# Nanobody variants against an Hsp90 activator homolog

Our target is Activator of Hsp90 ATPase homolog 1-like protein, from Paraburkholderia.

Target sequence: MEMTYASCTVGVTAGVADGNLVASVRIYWPSNEDAAMQTYEFEVPGNFLDEKEAIVFGTEWAKEWIDEHCV

Starting nanobody, numbered sequentially: EVQLVESGGGLVQAGGSLRLSCAASGFTFSSYEMGWYRQAPGKQRVVVATISSRGRALYPDSVKGRFTISRDNAKNTVYLQMNSLKPEDTAVYYCAKWDEWPPSDEHWGQGTQVTVSS

In silico complex, binder last:
Amino acid sequence: MEMTYASCTVGVTAGVADGNLVASVRIYWPSNEDAAMQTYEFEVPGNFLDEKEAIVFGTEWAKEWIDEHCV
Amino acid sequence: EVQLVESGGGLVQAGGSLRLSCAASGFTFSSYEMGWYRQAPGKQRVVVATISSRGRALYPDSVKGRFTISRDNAKNTVYLQMNSLKPEDTAVYYCAKWDEWPPSDEHWGQGTQVTVSS
Repeated sequence: MEMTYASCTVGVTAGVADGNLVASVRIYWPSNEDAAMQTYEFEVPGNFLDEKEAIVFGTEWAKEWIDEHCV
Repeated sequence: EVQLVESGGGLVQAGGSLRLSCAASGFTFSSYEMGWYRQAPGKQRVVVATISSRGRALYPDSVKGRFTISRDNAKNTVYLQMNSLKPEDTAVYYCAKWDEWPPSDEHWGQGTQVTVSS
């Protein structure tokens, strides 16, 4: 799942790690110029009941991270 | 050297409340996101709450509105207030330290048992 938040692009995917559902978060900071790109990648620790919950929780986590670390 | 000690679990009737505590040491507590996780018998350990270093809490829908995570940086302690408990909440509850970036070792405590009877 991909969306825009506070001028960042947020990608969230649900995956399986060691038989567990995990949420992977990618935060992409686009440049206004020649695509100088910063990417932050996180794996939210713990597991989720289903893929939908992983995506929803990971998305909200990413927004909070952006609010605390980016402008 | 990181140590996390959970406490406050026990047996409670459905609809009841419990407050879990996690005493932390071996790191700069106020700089880290903390979380509560649970593992029911025969199931995987799942997240039930996270709290950022600045005190912002997140919950999955399964516990939202019933559980409240909080932290006291002066006491190096994170709490989980659990209200309106259901038998489905029966599990071992674990506290964990979370690194923001890069992801590092998760440090689990030994857990505290919560049993909710019907």

Every structure and outcome here is computed, and none is measured in an experiment.

## CDR2 and the target's helical face

We begin with T50A+A57L. Binder T50 grazes target F57 and W61, while binder A57 has no steady partner. The variant underperforms in silico and cannot be placed reliably. Trimming the threonine may remove useful packing, though the added leucine could also matter.

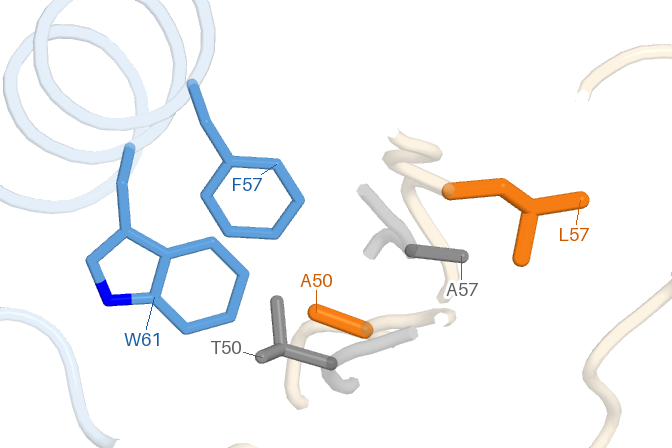
T50A+A57L with target F57 and W61, showing old side chains in gray, new ones in orange and target residues in blue. These views use one predicted model apiece and draw its polar contacts as dashes; some don't hold up in repeat predictions, and the text doesn't count them.

Next is S52D+R54H+E100T. Binder S52 hydrogen-bonds to target E68, binder R54 rests against that same glutamate, and binder E100 brushes target F42. This one ranks lower, with no dependable pose. Adding an aspartate and removing an arginine probably suits an acidic surface poorly.

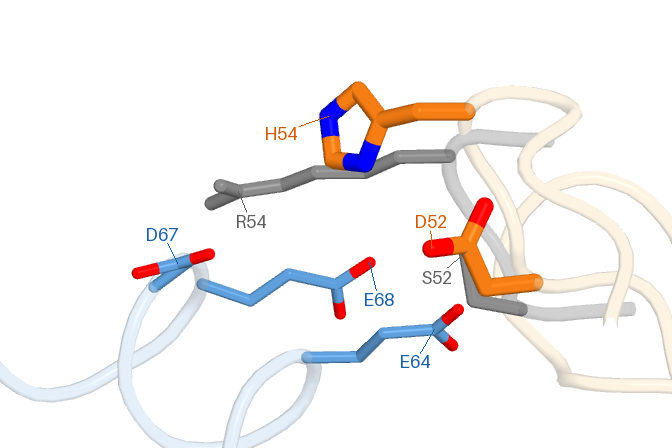
S52D+R54H with target E64, D67 and E68.

## Across the CDR loops

Consider R56K+E100S+E106I. Binder R56 lies against target E64; in CDR3, E100 skims target F42 and E106 has no regular contact. The variant comes out ahead in the prediction and becomes the baseline, the design we build on.

The lysine keeps the arginine's contact, the serine's backbone hydrogen-bonds to target W65, and the isoleucine meets target P45. Binder R54 gains a salt bridge to target E64, and binder W101 trades target F42 for Y40. Shedding two negative charges plausibly helps against this acidic target, but no single mutation can claim the credit.

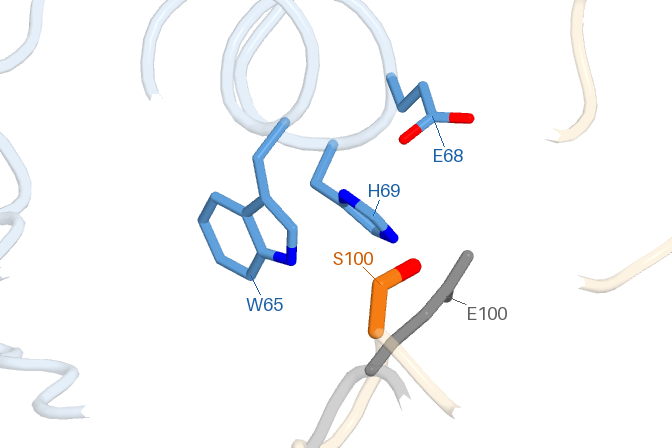
E100S with target W65, E68 and H69.

Now take S31N+T50S+S53T. Binder S31 has no steady contact, T50 sits against target F57, and binder S53 hydrogen-bonds to target E68 through backbone and side chain. Predicted binding is weaker than the baseline's. The new threonine preserves those bonds, but binder S50 only grazes target F57 and W61, so the methyl group lost there is a possible cause.

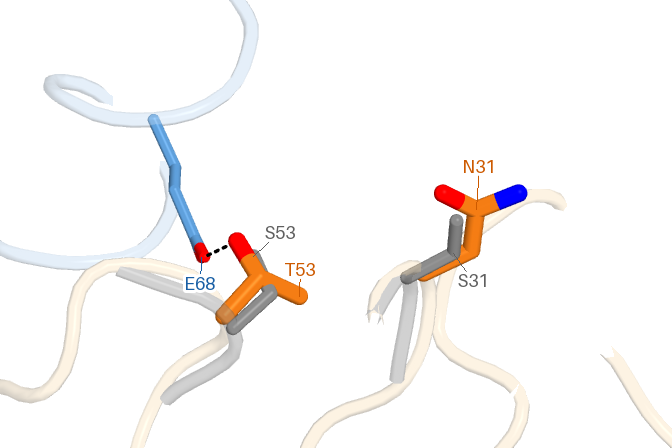
S31N+S53T with target E68.

What about S53Y+P103W? The serine bonds to target E68, and the proline nestles against target Y40 and F42. The pair falls far behind in the prediction, leaving no trustworthy pose. Either aromatic ring may be too large for its site.

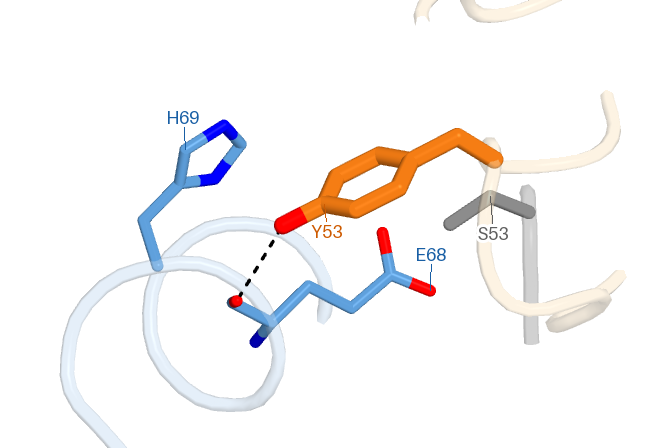
S53Y with target E68 and H69.

## CDR3 and its aromatic neighbors

In Y59F+W98F+P103E, the original tyrosine lightly touches target F57, the tryptophan contacts target F42, P45 and W61, and the proline meets target Y40 and F42. The variant ranks far lower, and its placement is uncertain. A smaller ring and a new charge could both undermine packing on this hydrophobic patch.

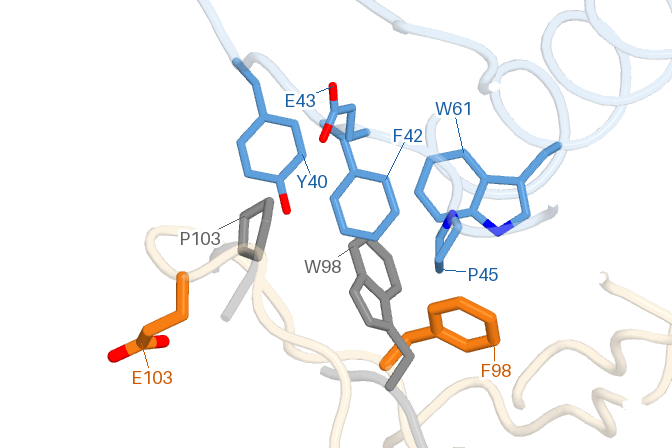
W98F+P103E with target Y40, F42, E43, P45 and W61.

Along the same loop comes S100Y+W101H+P102E. The serine's backbone bonds to target W65, the tryptophan lies against target Y40, W65 and H69, and the proline has no steady partner. This combination underperforms in silico. The tyrosine reaches target H69, but neither the new histidine nor the glutamate holds a contact, and binder P103 loses target F42. Removing the broad tryptophan ring is a likely contributor.

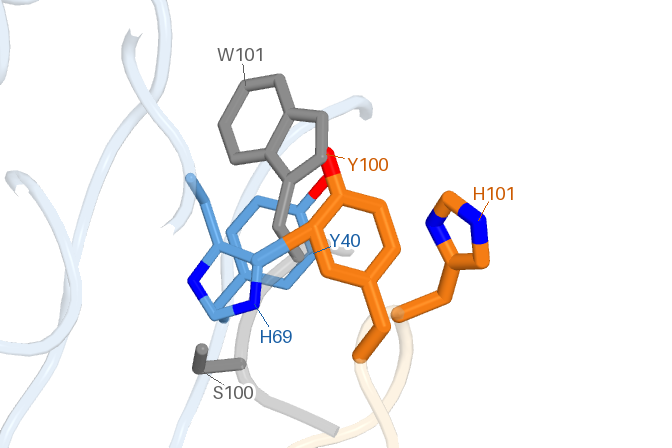
S100Y+W101H with target Y40 and H69, the old binder overlaid on the new pose.

Then we have P102N alone, replacing that unpartnered proline. Predicted binding is stronger, and the mutation joins the baseline. The asparagine has no steady target contact either, but its neighbors change: binder W101 gains a hydrogen bond to target H69, and binder P103 adds packing against target P45 and W61. Some contacts elsewhere drop out. Releasing proline's backbone constraint may let the loop settle more snugly.

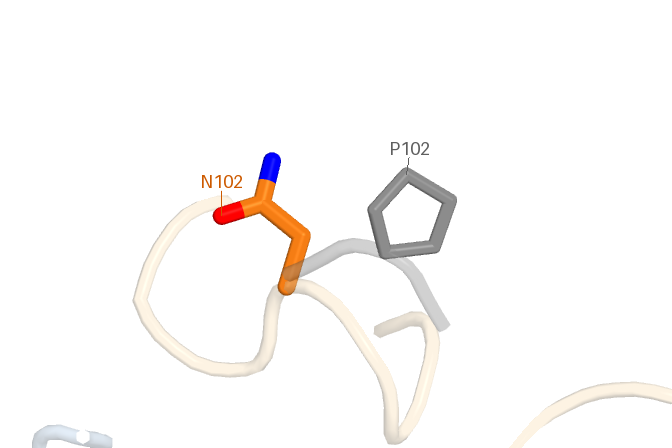
P102N, the old binder overlaid on the new pose, with no target residue near enough to draw.

## The helical face and adjoining strand

Back in CDR2, we turn to S52D+R54T+L58K. The serine now hydrogen-bonds to target E64, the arginine forms a salt bridge with it, and the leucine lies across target F57, E60 and W61. The variant underperforms badly in silico, with no reliable pose. It probably sacrifices both charge complementarity and hydrophobic packing.

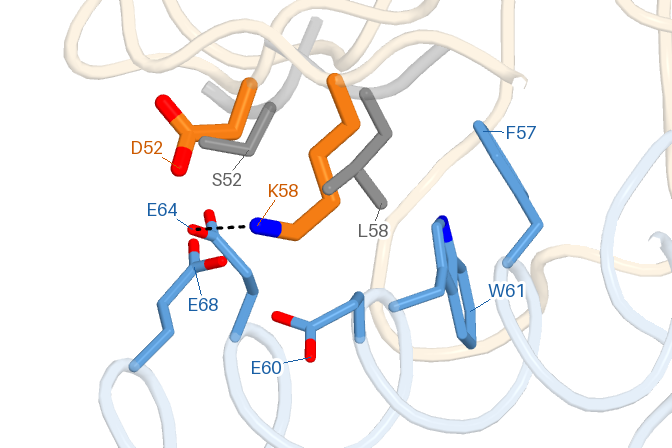
S52D+L58K with target F57, E60, W61, E64 and E68.

T50G+W101Q replaces the threonine resting on target F57 and the tryptophan touching target Y40, W65 and H69. Predicted binding is much weaker. There is no dependable structure to inspect, but both mutations remove nonpolar surface that the target's rings appear to favor.

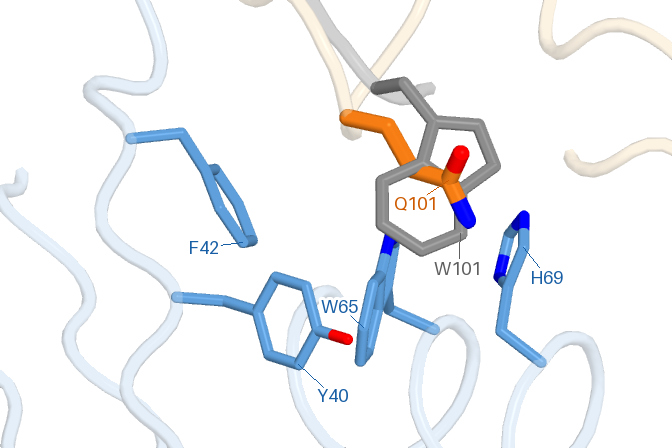
W101Q with target Y40, F42, W65 and H69.

With P103G, we change only the proline that fits against target F42, P45 and W61. It comes out behind in the prediction. Glycine holds no steady contact, and although the framework picks up contacts with target N20 and F48, they apparently cannot replace the proline's packing or rigidity.

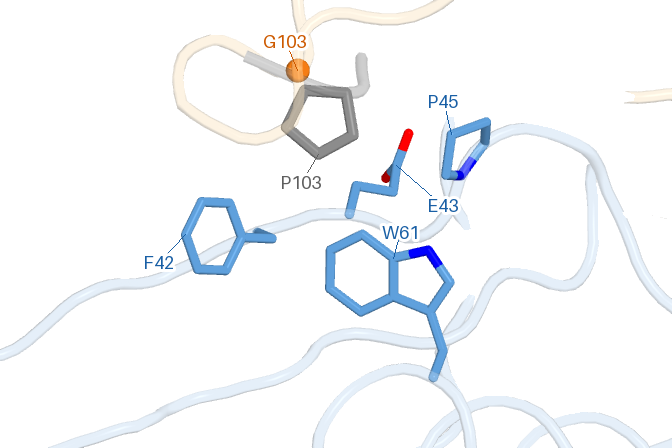
P103G with target F42, E43, P45 and W61.

Look next at E33S+L58Y. The glutamate hydrogen-bonds to target W61 while sitting near the like charge of target E68; the leucine covers target F57, E60 and W61. This variant ranks far lower. The serine has no steady partner, the tyrosine keeps only target F57, and binder V46 and P60 lose packing. The larger ring may fit poorly, though the lost hydrogen bond could contribute.

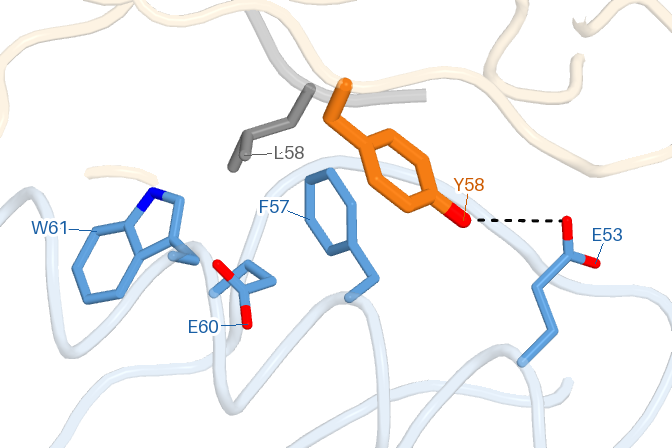
L58Y with target E53, F57, E60 and W61.

L58R+S100F changes that same leucine, along with the serine that hydrogen-bonds to target W65 and H69. The prediction puts it far behind and offers no convincing pose. A charge amid aromatic packing, or a bulky ring at a small polar site, could be responsible.

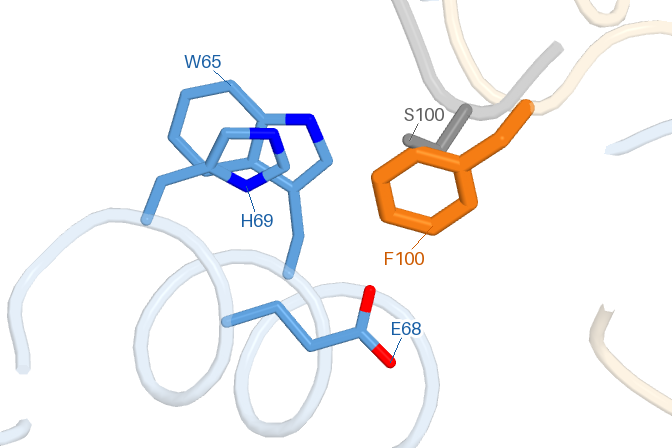
S100F with target W65, E68 and H69.

## Around target E64 and E68

In R54E+P103K, the outgoing arginine pairs with target E64 and touches target D67 and E68, while the proline contacts target F42, P45 and W61. Predicted binding is far weaker, and the pose is unresolved. Glutamate would likely be repelled by the acidic cluster, and lysine seems ill suited to the proline's hydrophobic site.

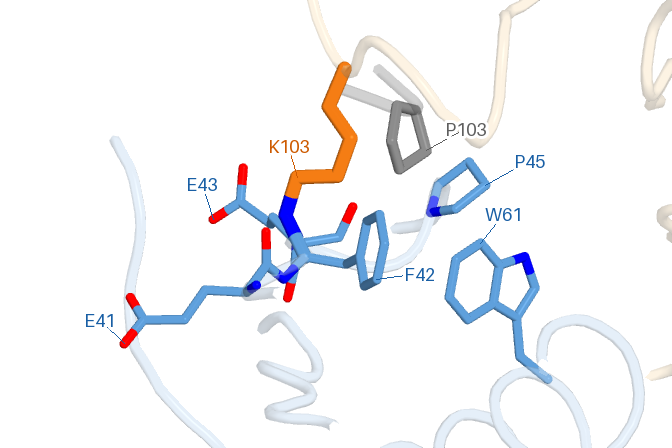
P103K with target E41, F42, E43, P45 and W61.

How does S52R fare, replacing the serine that hydrogen-bonds to target E64? It ranks lower. The arginine still touches target E64 and forms a salt bridge with target E68, but the hydrogen bond is gone. A short, well-placed donor seems to matter more here than extra positive charge.

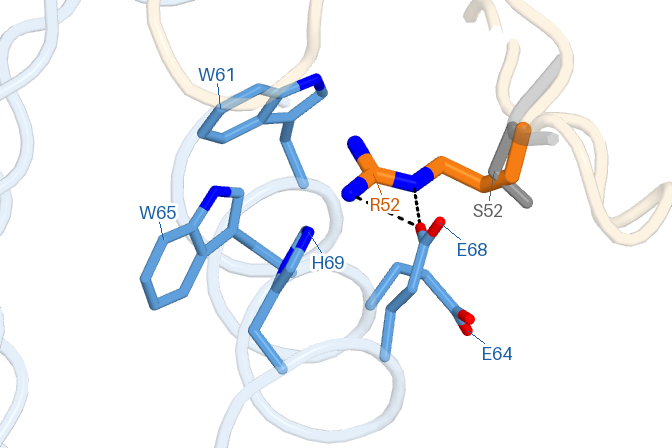
S52R with target W61, E64, W65, E68 and H69.

Take E33D+S53T. The glutamate bonds to target W61 and lies near target E68, to which the serine hydrogen-bonds. The pair outperforms the baseline in silico, and both mutations are kept.

The aspartate loses the bond to target W61 and remains near the like charge. The threonine holds target E68 through both backbone and side chain, and the framework gains contacts with target L21, N47 and F48. The nanobody may simply seat better. Since S53T also appears in a lower-ranking variant, we cannot credit either mutation alone.

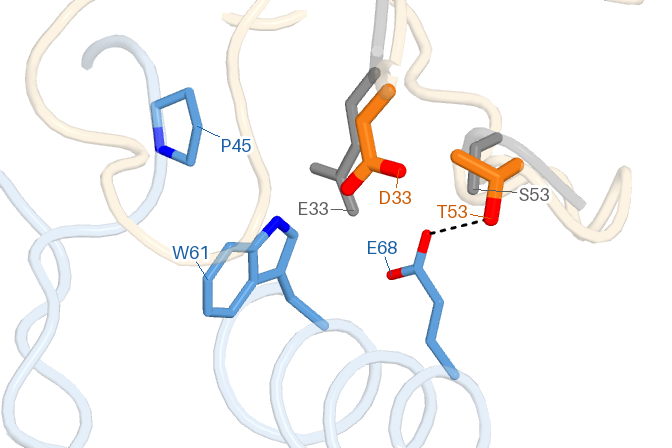
E33D+S53T with target P45, W61 and E68.

## The whole interface

The best design carries E33D+S53T+R56K+E100S+P102N+E106I. It ranks far higher than the start, with moderate confidence in its predicted interface.

Final sequence: EVQLVESGGGLVQAGGSLRLSCAASGFTFSSYDMGWYRQAPGKQRVVVATISTRGKALYPDSVKGRFTISRDNAKNTVYLQMNSLKPEDTAVYYCAKWDSWNPSDIHWGQGTQVTVSS

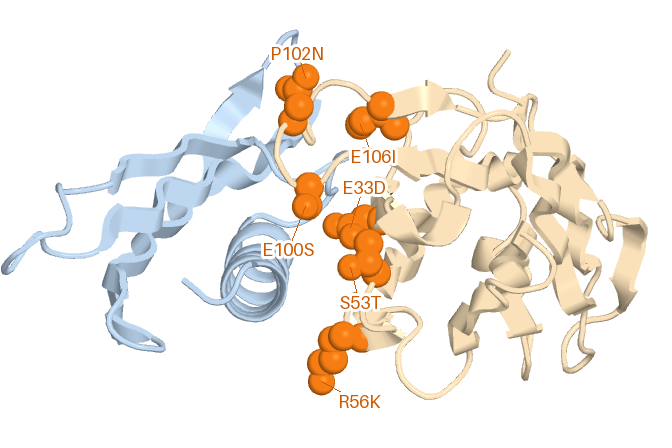
The final complex, with the target pale blue, the binder pale orange and side chains that differ from the start as orange spheres.

So what does this target want? Opposite its acidic E64, D67 and E68, the predictions favor small hydroxyl side chains at binder positions 52 and 53 and arginine at 54. Against target F57, they favor the compact packing of binder T50 and L58. Framework residues 44 to 47 extend the interface around target N20 and N47.

In CDR3, they favor tryptophans at 98 and 101, a small polar residue at 100, asparagine over proline at 102, and proline at 103. Binder I106 adds nonpolar contact with target P45. Single mutations support the preferences at binder positions 52, 102 and 103; the others are inferred from combinations.

The predictions argue against acids facing the acidic cluster, charges at hydrophobic sites, bulky replacements for small hydrogen-bonding residues, and trimming the side chains that cover the target's aromatic rings.